Student: The target is the SCP2 sterol-binding domain-containing protein from Streptomyces: MALAETMKALQNKFNPSAAVGQDVTLGFDVLDEQAGGGKDYCLVIKDGSCDLREGRPPKPTCRFTMGSGLLEQIVAGRTDVAKEYKRNNVQARGDLAMLVKFGEFFPA

The starting nanobody is: QVQLQESGGGLVQAGGSLRLSCAKSGRFSFIRAMGWFRQAPGKEREFVAAIDKKDGRTNYADSVKGRFTILRDKGMNTAYLQMNSLEPEDTAVYYCAAGPRRYTDEEYVLFWGQGTQVTVSS

Backbone model:
Amino acid sequence: MALAETMKALQNKFNPSAAVGQDVTLGFDVLDEQAGGGKDYCLVIKDGSCDLREGRPPKPTCRFTMGSGLLEQIVAGRTDVAKEYKRNNVQARGDLAMLVKFGEFFPA
Amino acid sequence: QVQLQESGGGLVQAGGSLRLSCAKSGRFSFIRAMGWFRQAPGKEREFVAAIDKKDGRTNYADSVKGRFTILRDKGMNTAYLQMNSLEPEDTAVYYCAAGPRRYTDEEYVLFWGQGTQVTVSS
């Protein structure tokens, strides 16, 4: 699955009820181990909406770094971002409460 | 998590040499590069050198090319910065950096050391 499609699929799983009163930006630094590069996306979550943008936000609430294959597994509901953080497969910088909030915003 | 510990900083006369070491401990699946940045008093932190884990390719800031050499051990648990022909403008706190890419942009650095002071006197 192309990375843009994976991010769109993640956006489509968004639960607006979980985001009432929220104003957060989640950054995604998504790595492609085979190519040695990657691509940045962000999800801007405000008052029950979730806007997907390309690019690296300057001051995200939290930035997640992970491989694209792992992101696909998370979007598919086969694992979660908090579990993979504990396994050293996800790096998170910023407000680490977002590790738990991620599953509330994007339920399996 | 990954932790980085620098050593080897100190005071040296112009024209002299120092070797910095950075020990990496802990784990992260996507550590592909280690490198060095530096920050002189009153200036922004700037890129110095980086080395790639897989292919050993290096990048250097123009201001240090030919004088500095970045090295690593095979597991990339330790990176080194050999600094030759030191000049007073090389005076700075030197920071070890690690992350998933050999980028010169510090925005993509995931893990930083605490820094080690290098002072070059005339």

All structures and effects discussed here are computational predictions, judged at the binding interface rather than measured.

Numbering sequentially along each chain, what happens with histidine in place of the binder's Leu110, a CDR3 residue resting against the target's Thr65 and Gln91?

Tutor: Computed binding goes down, and no reliable bound arrangement emerges. Leucine's flexible hydrocarbon side chain probably fits these strand residues better than a flat, polar ring does. The starting design remains the template, the best so far, on which each candidate is built.

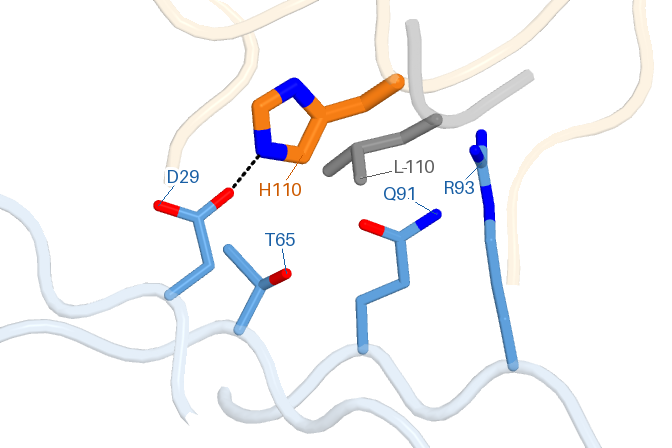
Histidine in place of binder Leu110 near target Thr65, Gln91 and Arg93, with the old side chain gray, the new one orange and target residues blue. These views use one predicted model apiece and draw its polar contacts as dashes; only those that persist from model to model count as bonds in the text.

Student: The binder's Pro100, in CDR3, touches the target's Leu31. What about valine there?

Tutor: This lowers computed binding and leaves the pose uncertain. Valine is hydrophobic, but branching right beside the backbone may make it awkward in this spot.

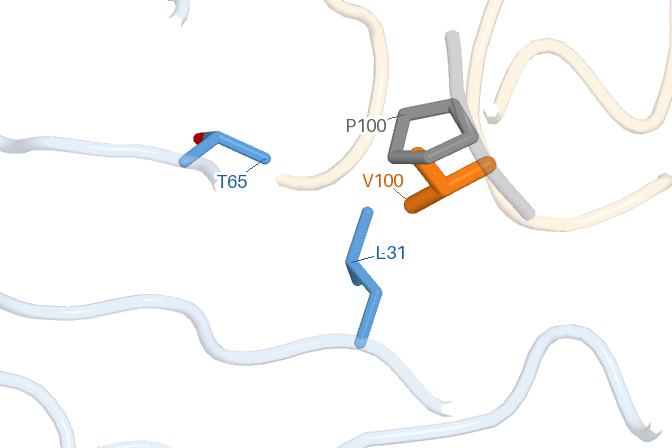
Valine in place of binder Pro100, with target Leu31 and Thr65.

Student: In CDR1, the binder's Phe28 lies along target Asn88, Asn89, Val90 and Gln91. How does tyrosine in its place fare?

Tutor: Computed binding falls, without a dependable pose. The only addition is a hydroxyl, so I infer that the site lacks either room or a hydrogen-bonding partner for it.

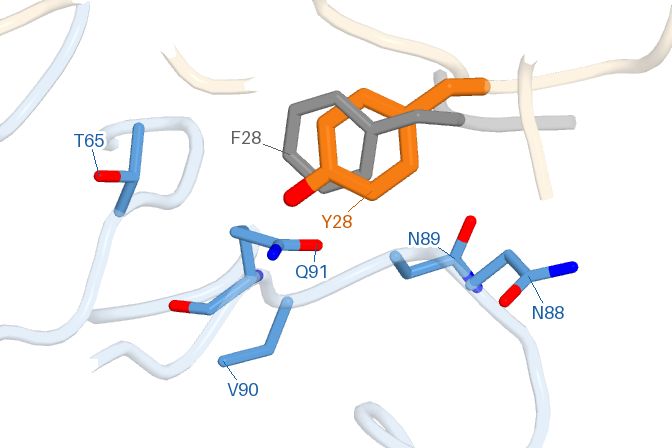
Tyrosine in place of binder Phe28, beside target Thr65 and Asn88 through Gln91.

Student: Consider tyrosine in place of the binder's Ser29, with glutamate in place of Phe111. The serine hydrogen-bonds to the target's Asn88 backbone and to Asn89, while the phenylalanine leans on target Gln91.

Tutor: Together they bring computed binding down, and the binder's placement is unclear. Losing serine's hydroxyl or trading an aromatic contact for a charge could each be costly, but the effects can't be separated.

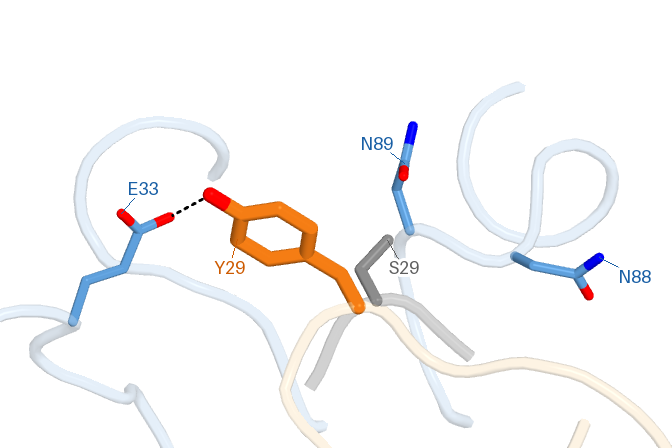
Tyrosine in place of binder Ser29, near target Glu33, Asn88 and Asn89.

Student: What about isoleucine in place of the binder's Ser29, tyrosine in place of Phe30 and tyrosine in place of Ala33? Ser29 has those same hydrogen bonds, Phe30 contacts target Leu31, Glu33, Met66 and Gly67, and Ala33 has no lasting contact.

Tutor: Computed binding goes up, and all three mutations enter the template. The binder's Tyr30 keeps the ring contacts and adds a hydrogen bond to the target's Gly67 backbone. Its Ile29 only grazes the target's asparagines, and Tyr33 makes no lasting contact. Elsewhere, binder Arg101 gains packing against target Asp29 and Leu31, while binder Glu107 loses its salt bridge to target Arg56. The new hydroxyl plausibly helps, though no mutation can be credited alone.

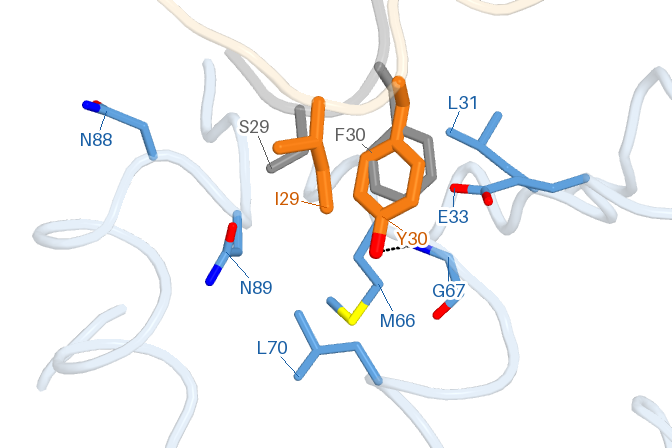
Tyrosine in place of binder Phe30 and isoleucine in place of Ser29, with target Leu31, Glu33, Met66, Gly67, Asn88 and Asn89.

Student: The binder's Arg101 now forms salt bridges with target Asp29 and Asp40, lies against Leu31, Gly37 and Gly38, and hydrogen-bonds to the Gly38 backbone, though it sits near the target's positive Arg56. What does asparagine in its place do?

Tutor: Down goes computed binding, with no trustworthy pose. Short, neutral asparagine probably cannot span both aspartates, and it offers no charge to complement them.

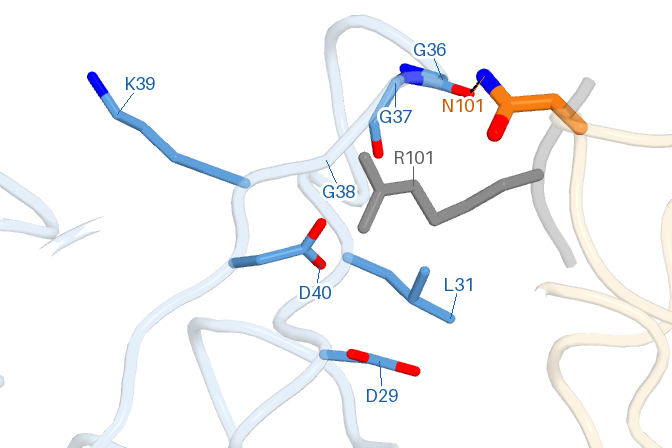
Asparagine in place of binder Arg101, with target Asp29, Leu31 and Gly36 through Asp40.

Student: And valine in place of the binder's Leu110, which contacts target Thr65 and Gln91 and makes a backbone hydrogen bond to Arg93?

Tutor: The result is lower computed binding. Valine keeps the target's Gln91 but loses Thr65 and the Arg93 bond, and the binder's CDR1 contacts shift. Taken with histidine, this suggests that both reach and shape matter here.

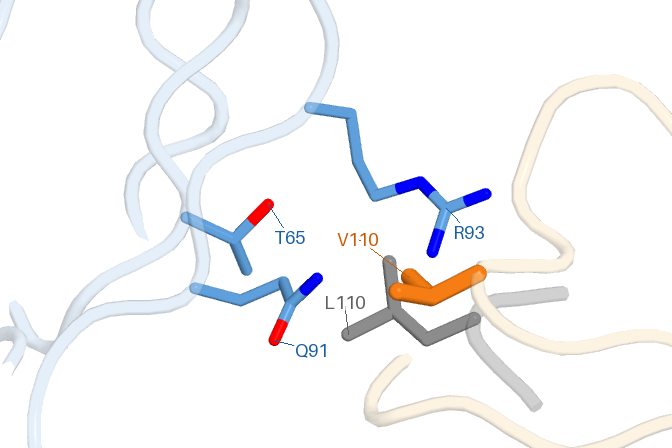
Valine in place of binder Leu110, with target Thr65, Gln91 and Arg93.

Student: Take phenylalanine in place of the binder's Tyr30, with arginine in place of Lys54 in CDR2. The tyrosine has its ring contacts and bond to target Gly67, and the lysine just brushes target Gln34.

Tutor: Computed binding drops. The phenylalanine loses the hydrogen bond to the target's Gly67 and the contact with Met66, while the arginine gains a bond to the Gln34 backbone. That fits a useful role for the hydroxyl, although the arginine could also be responsible.

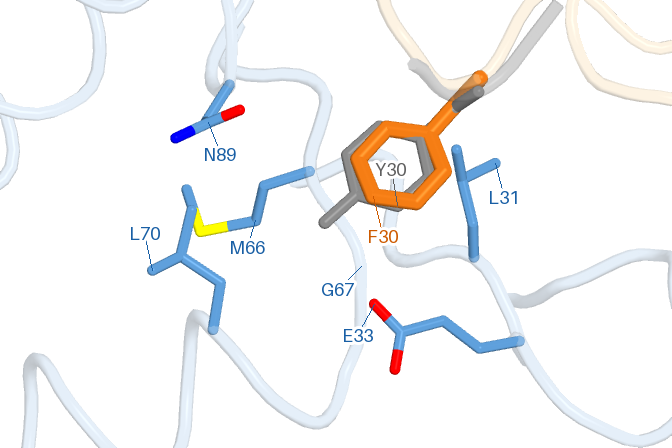
Phenylalanine in place of binder Tyr30, with target Leu31, Glu33, Met66 and Gly67.

Student: What of tyrosine in place of the binder's Arg27, plus arginine in place of Tyr108? Arg27 hardly reaches target Asn88, whereas Tyr108 hydrogen-bonds to target Asp40 and rests on Arg56.

Tutor: This pair reduces computed binding. The binder's Tyr27 stays peripheral. Its Arg108 forms a salt bridge with target Asp40 but sits near the like-charged Arg56, and binder Arg101 loses its contact with target Gly37 and its bond to Gly38. Crowding positive charges may cost more than the new salt bridge returns.

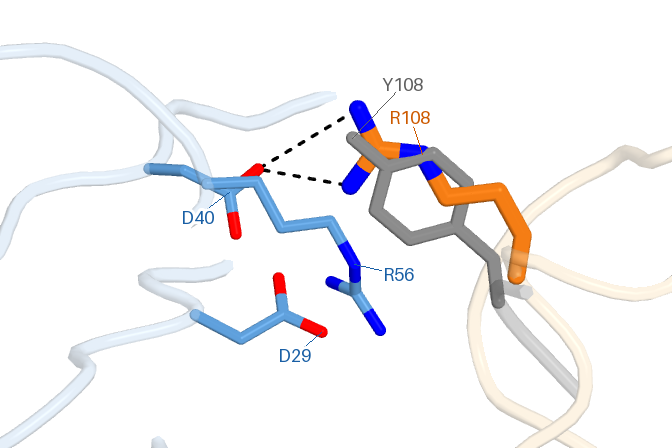
Arginine in place of binder Tyr108, with target Asp29, Asp40 and Arg56.

Student: Suppose the binder has lysine in place of Arg27, histidine in place of Tyr30 and phenylalanine in place of Leu110. The old residues respectively skim target Asn88, cover the patch around Leu31 and Gly67, and contact Thr65, Gln91 and Arg93.

Tutor: Computed binding goes down sharply, and no convincing complex forms. Histidine may not match tyrosine's reach, and phenylalanine may be too bulky, but the blame can't be divided.

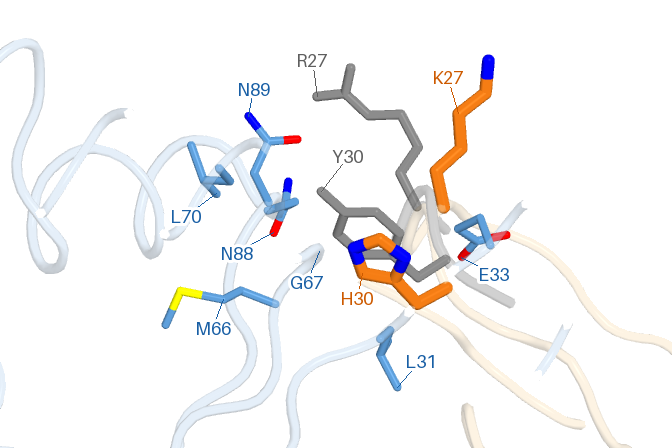
Histidine in place of binder Tyr30 and lysine in place of Arg27, near target Leu31, Glu33, Met66, Gly67 and Asn88.

Student: How about glutamate in place of the binder's Arg27, glutamine in place of Tyr30 and leucine in place of Phe111? The first two have the contacts just described, and Phe111 touches target Gln91.

Tutor: There is a large fall in computed binding, with the pose unresolved. Two aromatic rings disappear and a charge reverses. Lost packing is a reasonable guess, though nothing isolates it.

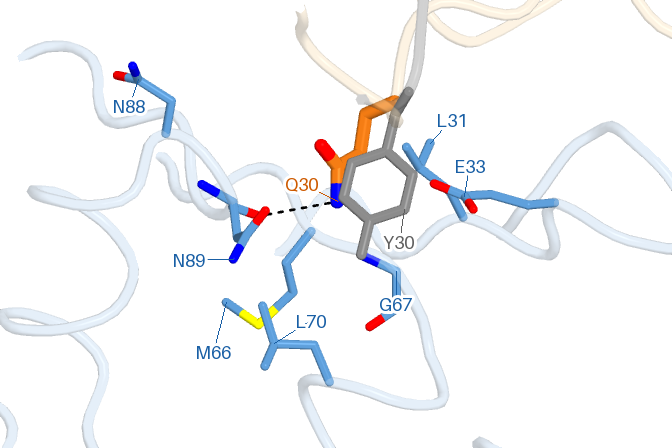
Glutamine in place of binder Tyr30, near target Leu31, Glu33, Met66 and Gly67.

Student: What happens with histidine in place of the binder's Ile29 and asparagine in place of Glu107? Ile29 grazes target Asn88 and Asn89, and Glu107 makes a backbone hydrogen bond to target Arg56.

Tutor: Computed binding rises substantially, and both mutations join the template. The binder's His29 restores the backbone-to-backbone hydrogen bond with target Asn88 that serine once made, and its Asn107 keeps the bond to target Arg56. Histidine may suit that polar loop better than isoleucine, but this candidate alone can't apportion the gain.

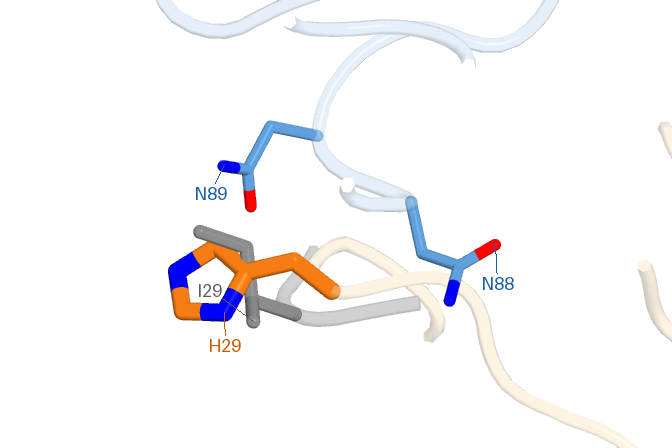
Histidine in place of binder Ile29, with target Asn88 and Asn89.

Student: The binder's Arg27 now rests on target Asn88, and Phe28 touches target Thr65 and Asn88 through Gln91. What about glutamine in place of Arg27 and proline in place of Phe28?

Tutor: Computed binding plunges, and the model finds no settled pose. Proline removes a broad ring contact and constrains the backbone, making it the likelier cause, although the glutamine may contribute.

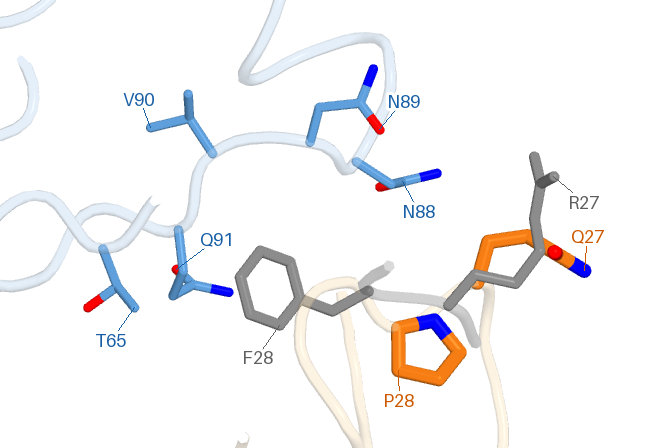
Proline in place of binder Phe28 and glutamine in place of Arg27, overlaid on the template's pose beside target Thr65 and Asn88 through Gln91.

Student: And glutamate back in place of the binder's Asn107, whose backbone bonds to target Arg56?

Tutor: That sends computed binding far down. Glutamate keeps the bond and adds both packing and a salt bridge with target Arg56, yet binder Tyr30 loses its hydrogen bond to target Gly67. The local contacts don't explain the drop. Still, this lone reversal shows that asparagine matters in this template, and that an extra salt bridge guarantees nothing.

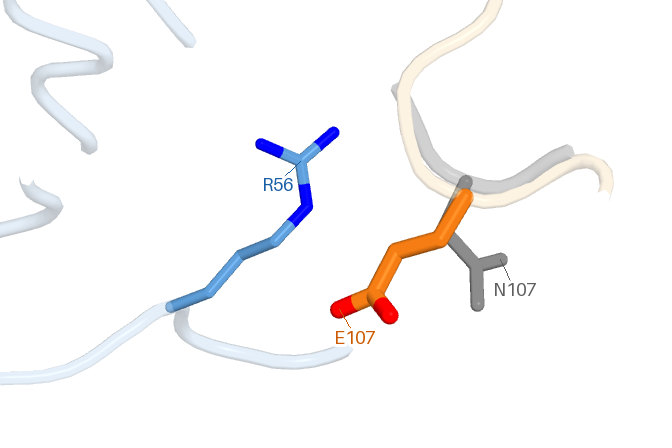
Glutamate in place of binder Asn107, with target Arg56.

Student: What does serine do in place of the binder's Pro100, which touches target Leu31?

Tutor: Computed binding improves, so the template takes the serine. It still touches the target's Leu31, while binder Phe28 loses contact with target Asn88, so the contacts offer no clear explanation. A small, unbranched residue may let CDR3 settle more comfortably, which would also fit valine's result in the starting design.

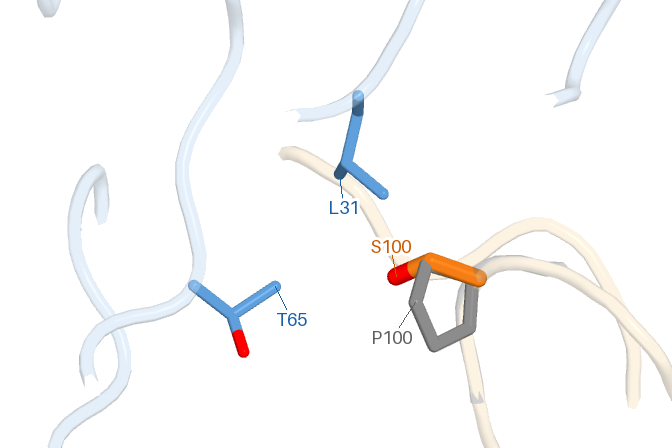
Serine in place of binder Pro100, with target Leu31 and Thr65.

Student: Consider phenylalanine in place of the binder's Tyr108, with valine in place of Leu110. Tyr108 bonds to target Asp40 and rests on Arg56, while Leu110 touches target Thr65 and bonds through its backbone to Arg93.

Tutor: Computed binding declines steeply. The phenylalanine stays on the target's Arg56 but has no hydroxyl for Asp40. The valine keeps the Arg93 bond and exchanges Thr65 for Gln91. Valine alone was unfavorable earlier, so the missing hydroxyl may be only part of the cost.

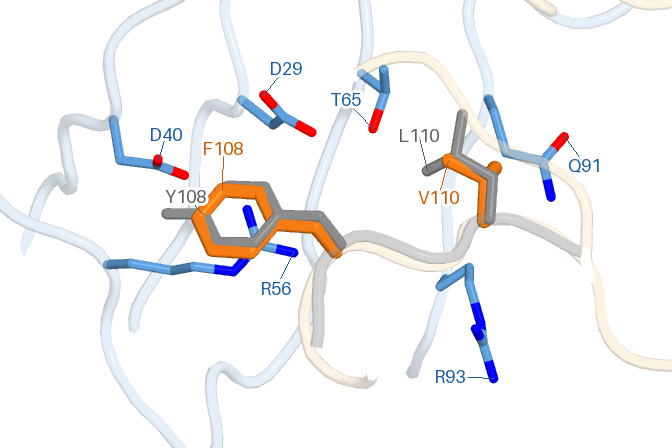
Valine in place of binder Leu110 and phenylalanine in place of Tyr108, with target Asp40, Arg56, Thr65, Gln91 and Arg93.

Student: Which design comes out best overall?

Tutor: The one carrying His29, Tyr30, Tyr33, Ser100 and Asn107. Its computed binding is far above the starting design's, and its interface is confidently predicted: QVQLQESGGGLVQAGGSLRLSCAKSGRFHYIRYMGWFRQAPGKEREFVAAIDKKDGRTNYADSVKGRFTILRDKGMNTAYLQMNSLEPEDTAVYYCAAGSRRYTDENYVLFWGQGTQVTVSS

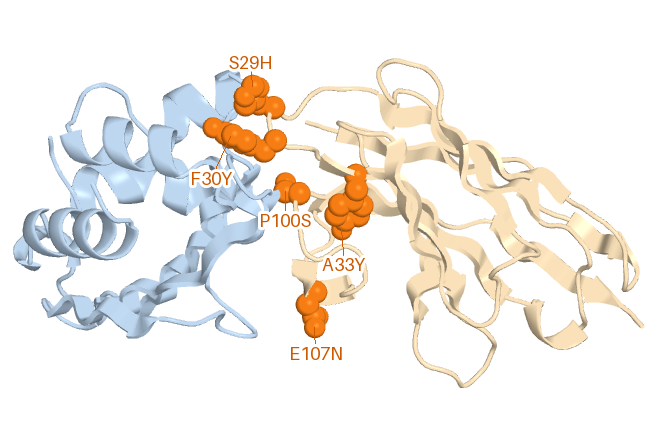
The whole final complex, with the target pale blue, the binder pale orange and side chains that differ from the start as orange spheres.

Student: So what does this target want from a binder?

Tutor: In CDR1, the predictions favor phenylalanine at binder position 28, against target Thr65 and Asn89 through Gln91, and tyrosine at 30, covering target Leu31 and Met66 while hydrogen-bonding to Glu33 and the Gly67 backbone. Histidine at 29 pairs its backbone with the target's Asn88, though its individual contribution is untested.

In CDR3, they favor small serine at 100, long, positive arginine at 101 for target Asp29 and Asp40, and neutral asparagine at 107 beside target Arg56. Tyrosine at 108 offers a hydroxyl to target Asp40, leucine at 110 reaches target Thr65, and phenylalanine at 111 covers target Gln91.

On the binder, the predictions argue against tyrosine at 28, valine at 100, asparagine at 101, glutamate at 107, and valine or histidine at 110. Less certainly, since these came with other mutations, they discourage proline at 28, removing the hydroxyls at 30 and 108, replacing the ring at 111, and adding positive charge near the target's Arg56.